Substitutions in a minibinder against an NTF2 domain-containing protein from Postia placenta

A phenylalanine on one of its strands, met by two helices of the binder, marked the site on this target, an NTF2 domain-containing protein from Postia placenta. All structures were computed, and the changes in binding describe how a structural model judged each variant's interface, with nothing measured.

Target sequence: MSEPLRPVVLTLTAWMEDRLKAIYSATTAAAFDEAFDAFLAKHAHITVNGKQLSREHYKQHLRKEKNDELSAKVTISDTVEVPANSAKPSNAGNVGVFFTAAITNHLIKTSNVNSSLNVMYVVSSGVFRNGTY

Starting binder, 91 residues: GRVVYVWILEMPPGMSSEEIAARFRRQYDEMLVAIPENVPPEESEPFLEALEEMRAFLDELMEEDPEDPEEVLRRASEFLRSARERRRRRR

Backbone model:
Amino acid sequence: MSEPLRPVVLTLTAWMEDRLKAIYSATTAAAFDEAFDAFLAKHAHITVNGKQLSREHYKQHLRKEKNDELSAKVTISDTVEVPANSAKPSNAGNVGVFFTAAITNHLIKTSNVNSSLNVMYVVSSGVFRNGTY
Amino acid sequence: GRVVYVWILEMPPGMSSEEIAARFRRQYDEMLVAIPENVPPEESEPFLEALEEMRAFLDELMEEDPEDPEEVLRRASEFLRSARERRRRRR
């Protein structure tokens, strides 16, 4: 028998969808922190509804929104992916995602929050104004 | 790899079509300023072009005067799906 094939590097879109689902479906603080920290760079720039938040404030924003201990179901409506370099599509780029989070709180109400998310992704953090290496 | 910039709009129930559109417009306007300041033009231009297309589509949609906020979201999502399908089919 051949060994199982290793997964090919995910597209930026597939990686992002996986990260979003991991964050929203987390049912413990540890799982949430792990998923969140795997998503955002240490010094990420974050704007939520037009307001800049620190990384920690955004983490707490999401915990409040998903009601900490409950799993929220994410449905991805659509995505757009624009690699920075088409020859190296997994290195850096931008991904836009429309998704819905179905959030249930106190077991008596489910709310759907629709989100338009746009991110800038890099393989190694810290690619900024001076360009790449 | 990891995400270094996030722009997210959350649209809970109860928002009007006009408020949803205004939030999209503000987000795209902010990105169109921030991205060129932080990314070389050669790496950012395709994404900036996609943002302009989304903004133009949204402007056209709002000229139809949609009353239902969910319709605005649905149409925006369908626009993305259509663009992805066109790129996938290669002509």

The binder's first strand made backbone hydrogen bonds to two target segments, His45 to Asn49 and Asn114 to Val122. Its first and third helices met target Phe98, and its second lay against target Val82 and Ala84. Each round altered the parent, the best binder so far.

Round 1. Val4→Ala + Tyr28→Met replaced a strand valine lying against target Met120 and Val122, and a first-helix tyrosine that grazed target Phe98. The pair was predicted to be neutral and was not kept. Ala4 still paired through its backbone but lost the packing, and Met28 made no lasting contact. Backbone pairing may matter more than side-chain size at position 4.

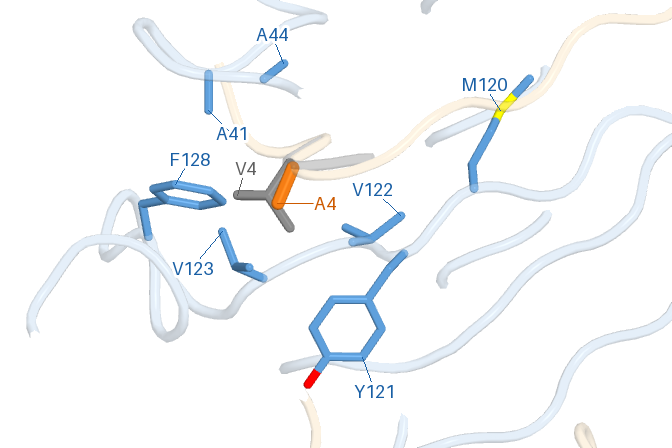
Val4→Ala near target Met120, Tyr121 and Val122, with the old side chain gray, the new one orange and target residues blue. The close-ups each come from a single predicted structure, whose polar contacts are dashed; a bond that most other predictions lack is treated as absent in the text.

Round 2. Tyr5→Phe removed the hydroxyl from a strand residue touching target His45, Met120 and Phe128. Predicted binding was essentially unchanged, and the parent stayed. The ring still met His45 and Met120, suggesting that the hydroxyl and the Phe128 contact were dispensable.

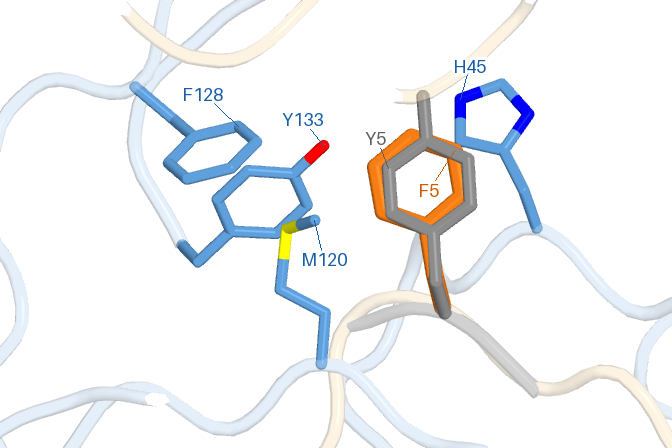
Tyr5→Phe beside target His45, Met120 and Phe128.

Round 3. Tyr5→His + Gln27→Thr changed the same tyrosine and a first-helix glutamine hydrogen-bonded to target Ser116 and Asn118. Predicted binding was weaker, and both were dropped. His5 retained only target His45, while Thr27 merely brushed target Gly50. Either the smaller, more polar ring or threonine's shorter reach could have been responsible.

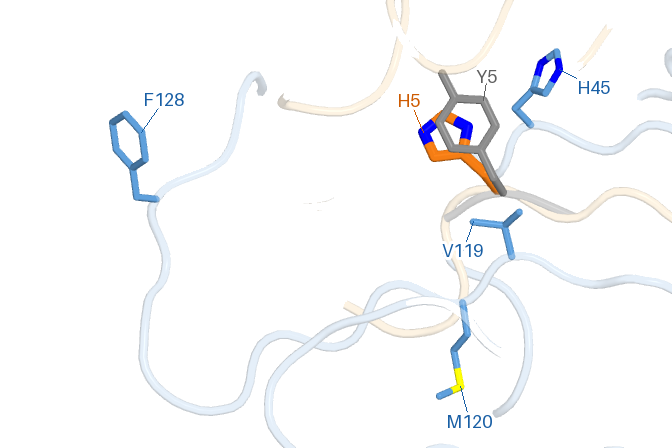
Tyr5→His with target His45, Met120 and Phe128.

Round 4. Leu9→Val + Arg26→Ala altered a strand residue backbone-bonded to target Ser116 and a first-helix residue without a stable target contact. The pair was predicted to be beneficial and became the parent. Neither position changed its contacts, although binder Glu10 gained a hydrogen bond to target Asn49, and binder Arg84 one to the backbone of target Thr79. Valine favors strands and alanine helices, so either may have steadied the fold.

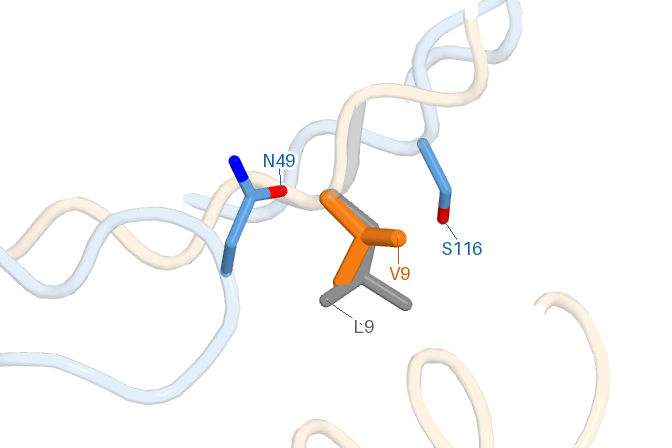
Leu9→Val near target Asn49 and Ser116.

Round 5. Gln27→Leu replaced the amide bonded to target Ser116 and Asn118 with a hydrocarbon. This was predicted to be harmful and was discarded. Leu27 found no steady partner, and binder Val4 lost its packing against target Met120. The glutamine's hydrogen bonds probably helped seat this parent.

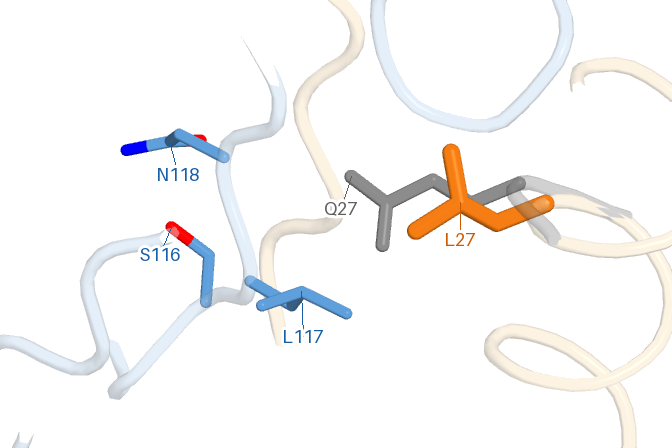
Gln27→Leu with target Ser116, Leu117 and Asn118.

Round 6. Ile8→Lys + Arg23→Gln changed a strand residue nestled among target Val48, Phe99, Ser115 and Leu117, and a first-helix arginine hydrogen-bonded to target Asn49. Predicted to be harmless, the pair left the parent in place. Lys8 formed a hydrogen bond to target Tyr24 and a salt bridge to target Glu65, while Gln23 touched Asn49 without bonding. These polar partners may have offset the cost of placing a charge among hydrophobic residues.

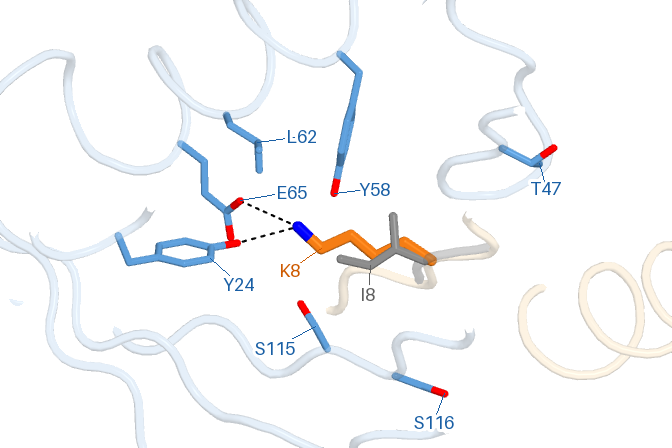
Ile8→Lys among target Tyr24, Tyr58 and Glu65.

Round 7. Val6→Tyr + Phe47→Ser enlarged a strand residue touching target Ile46 and shrank a second-helix residue resting on target Val82 and Asn94. Predicted binding stayed about level, and neither was adopted. Tyr6 additionally reached target Phe39, Leu40, Leu117 and Val119, and Ser47 hydrogen-bonded to Asn94. A gain at one position could have masked a loss at the other.

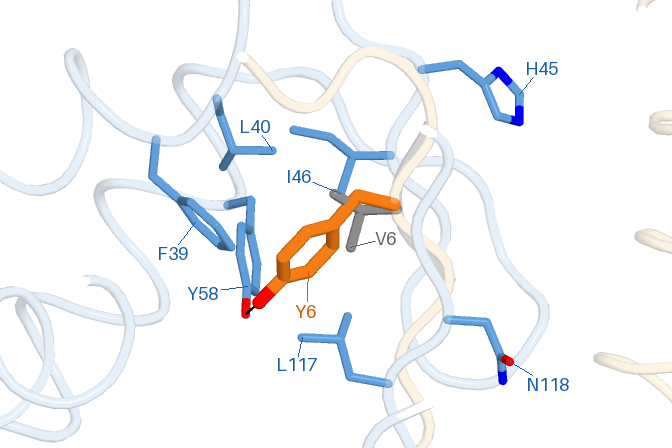
Val6→Tyr among target Phe39, Leu40, Ile46 and Leu117.

Round 8. Tyr5→Phe + Phe24→Tyr altered the strand ring against target His45 and Met120 and a first-helix ring against target Ser116. The combination was predicted to be deleterious and was set aside. Phe5 kept its contacts and Tyr24 added target Phe98, but binder Ile8 lost target Phe99 and Ser115. Because Tyr5→Phe alone had been neutral in the earlier parent, the new hydroxyl at position 24 was the likelier cause.

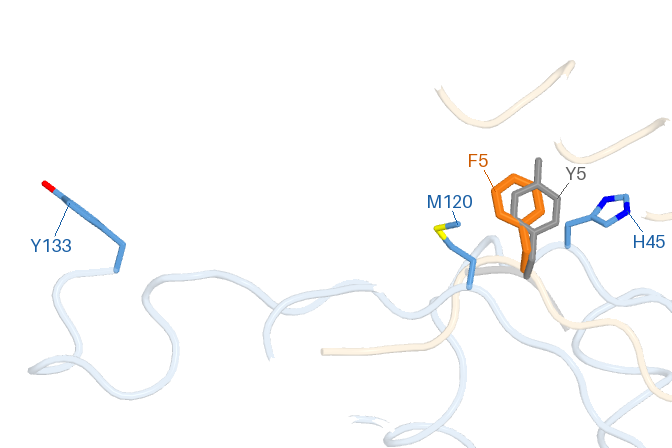
Tyr5→Phe with target His45, Met120 and Tyr133.

Round 9. Glu43→Pro + Ser77→Ala replaced a second-helix glutamate that skimmed target Ala84 and a third-helix serine that hydrogen-bonded to target Asp78 and touched target Phe98. Weaker predicted binding ruled the pair out. Pro43 rested on Ala84, and Ala77 kept only Phe98. Proline may have disturbed its helix, although the two effects were not separated.

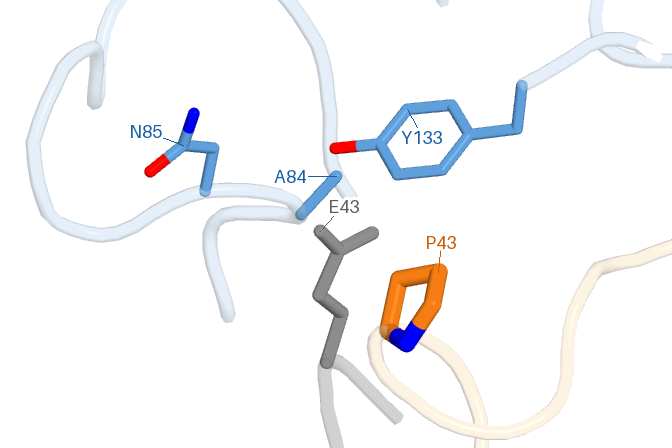
Glu43→Pro near target Ala84 and Asn85.

Round 10. Trp7→Thr + Ser77→Tyr changed a strand residue lying on target Asn118, along with the serine beside target Asp78 and Phe98. The predicted effect was neutral, so the parent remained. Thr7 kept Asn118 and hydrogen-bonded to target Thr47. Tyr77 spread across target Asp78 to Val80 and Gly96 to Phe98, adding hydrogen bonds. Contacts lost at binder Val3 and Val4 may have cancelled any benefit.

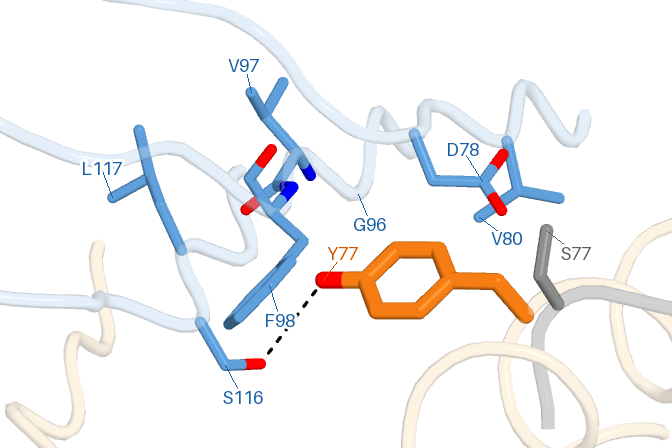
Ser77→Tyr with target Asp78, Val80, Val97 and Phe98, the old binder overlaid on the new pose.

Round 11. Ser77→Lys placed a long, positive side chain where serine had met target Asp78 and Phe98. Predicted binding was far stronger, and this design became the parent. Lys77 lay against Phe98 without the hydrogen bond to Asp78. Binder Met11 gained target Phe98, binder Pro40 gained target Ala84, and binder Glu43 bonded to the backbone of target Ser86. Attraction to the acidic Asp78 may have contributed, but lysine formed no salt bridge, and its own contacts did not explain so large a gain.

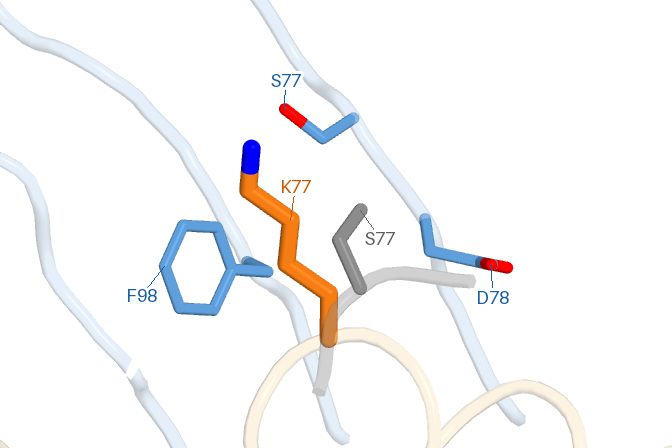
Binder Ser77→Lys beside target Ser77, Asp78 and Phe98.

Round 12. Val4→Ile + Arg23→Asn revisited the valine against target Met120 and Val122 and the arginine bonded to target Asn49. Predicted binding hardly moved, and neither was retained. Ile4 added target Tyr133, whereas Asn23 touched Asn49 without the hydrogen bond. Both positions again appeared tolerant.

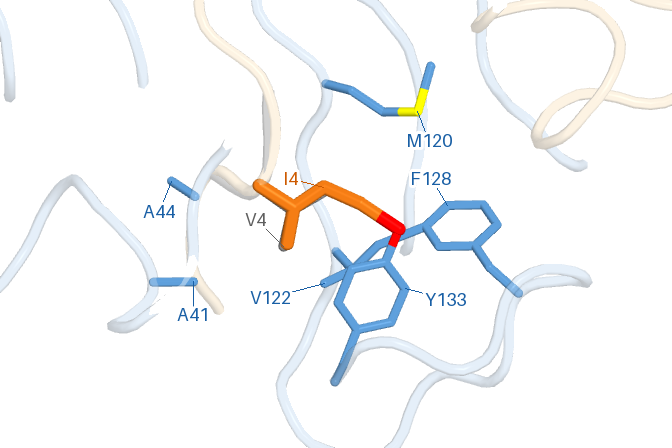
Val4→Ile near target Met120, Val122 and Tyr133.

Round 13. Glu43→Asp + Pro46→Gly shortened the glutamate now bonded to target Ser86 and replaced a second-helix proline with no persistent target contact. The pair was predicted to be strongly deleterious and was rejected. Asp43 touched target Ala84 in place of Ser86, Gly46 made no steady contact, and binder Met11 and Pro40 lost their recent gains. Shorter reach, a helix loosened by glycine, or both could account for this.

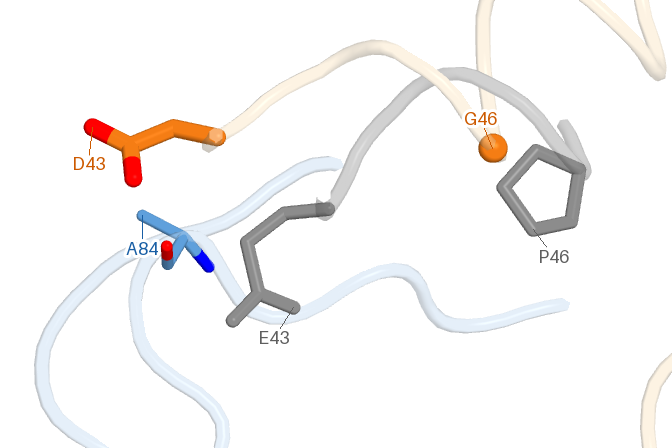
Glu43→Asp + Pro46→Gly near target Ala84, the old binder overlaid on the new pose.

Round 14. Ile8→Phe + Gln27→Thr changed the isoleucine among target Val48, Phe99 and Leu117, and a glutamine that by now only grazed target Ser116 and Asn118. The substitutions were predicted to be harmless but were not carried forward. Phe8 kept the isoleucine's contacts and added target Tyr58 and Leu62, while Thr27 scarcely reached the target. Gln27 may have become easier to replace once its hydrogen bonds had lapsed, or Phe8 may have compensated.

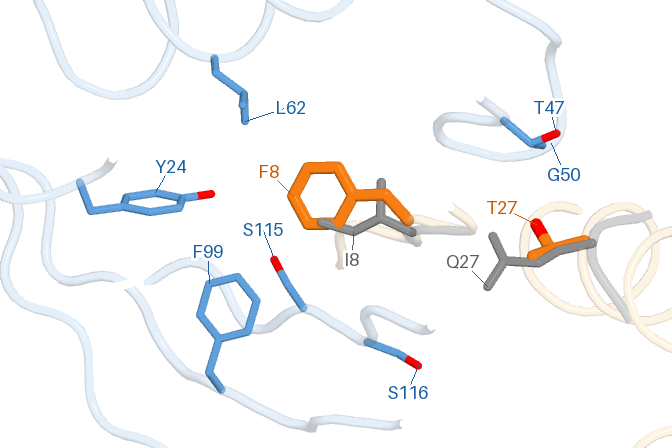
Ile8→Phe + Gln27→Thr with target Thr47, Leu62, Phe99 and Ser116.

Round 15. Phe47→Leu removed a ring that in this parent rested on target Val80 and Val82. Predicted binding weakened, and phenylalanine was kept. Leu47 reached only Val82, and binder Met11 lost target Phe98. The ring probably covered this hydrophobic patch better, although serine had been tolerated alongside Val6→Tyr in an earlier parent.

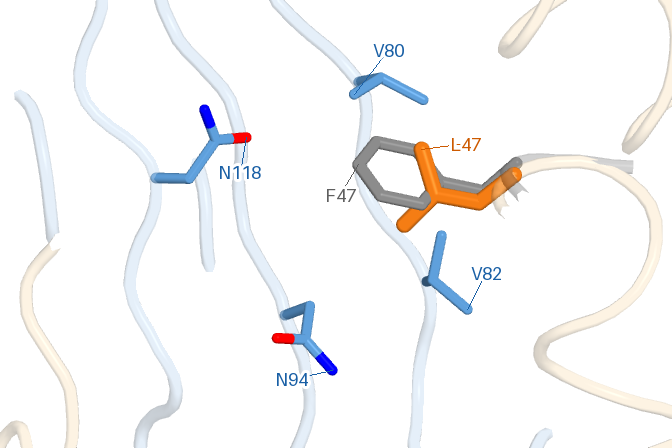
Phe47→Leu beside target Val80, Val82 and Asn94.

Round 16. Phe47→Leu + Leu80→Val removed the same ring and shortened a third-helix leucine touching target Asp78 and Gly96 to Phe98. This pair was also predicted to be harmful, and the parent stood. Leu47 met only target Asn94, and the binder's new Val80 touched target Val80 and Phe98. Reduced hydrophobic coverage was a plausible cause, but Phe47→Leu had been unfavorable alone, leaving the valine's share uncertain.

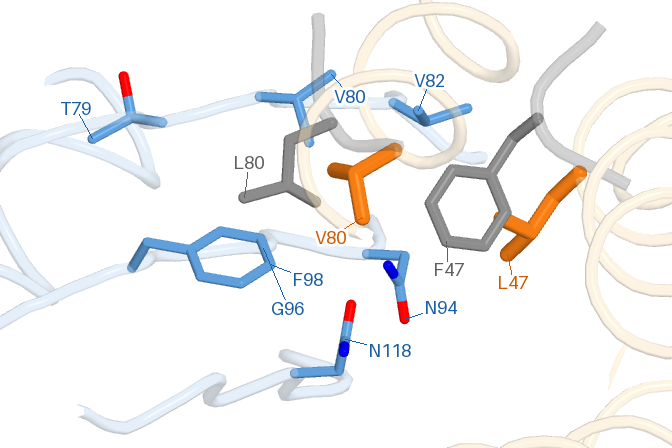
Binder Phe47→Leu + Leu80→Val with target Val80, Val82, Asn94 and Phe98.

Round 17. Arg2→Leu changed a residue at the start of the strand that lay against target Ala38, Leu40 and Ala41 and paired with the backbone of target Val122. Predicted binding was far weaker, and the substitution was dropped. The binder shifted, with Leu2 touching target Tyr121 and binder Val3 losing target Trp15 and Phe39 while pairing with Val122. Arginine may have helped hold the strand in register.

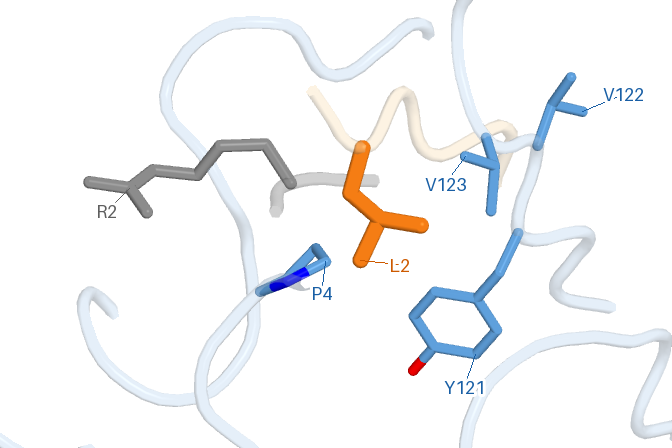
Arg2→Leu near target Tyr121, Val122 and Val123, the old binder overlaid on the new pose.

The best design came from round 11 and carried Leu9→Val + Arg26→Ala + Ser77→Lys. Its predicted binding was far stronger than that of the starting binder, and its interface was modelled with confidence.

Final binder: GRVVYVWIVEMPPGMSSEEIAARFRAQYDEMLVAIPENVPPEESEPFLEALEEMRAFLDELMEEDPEDPEEVLRRAKEFLRSARERRRRRR

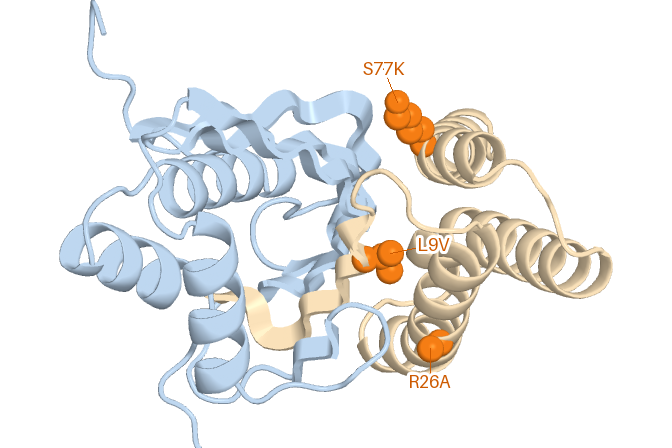
The final complex, with the target pale blue, the binder pale orange and side chains that differ from the start as orange spheres.

The predictions favored a binder strand, positions 2 to 11, paired with the target through its backbone. It carried arginine at 2, valine at 3 against target Trp15 and Phe39, and tyrosine or phenylalanine at 5 against target His45 and Met120. Binder positions 4, 6, 7 and 8 accepted other side chains in paired substitutions, but extra contacts there brought no net predicted gain. Valine at 9 and alanine at 26 were favored as a pair.

On the helices, the predictions favored lysine at binder position 77 beside target Phe98, the only substitution shown to help on its own. Around it, the preferred binder kept Leu80 on target Phe98, Phe47 over target Val80 and Val82, and Glu43 within reach of target Ser86. Binder Arg81 and Arg84 formed salt bridges with target Asp78 but were never varied. The predictions argued against leucine at binder positions 2 or 47 and against removing Gln27 while it was hydrogen-bonded. Less certainly, they disfavored tyrosine at 24 and substitutions at Glu43 and Pro46.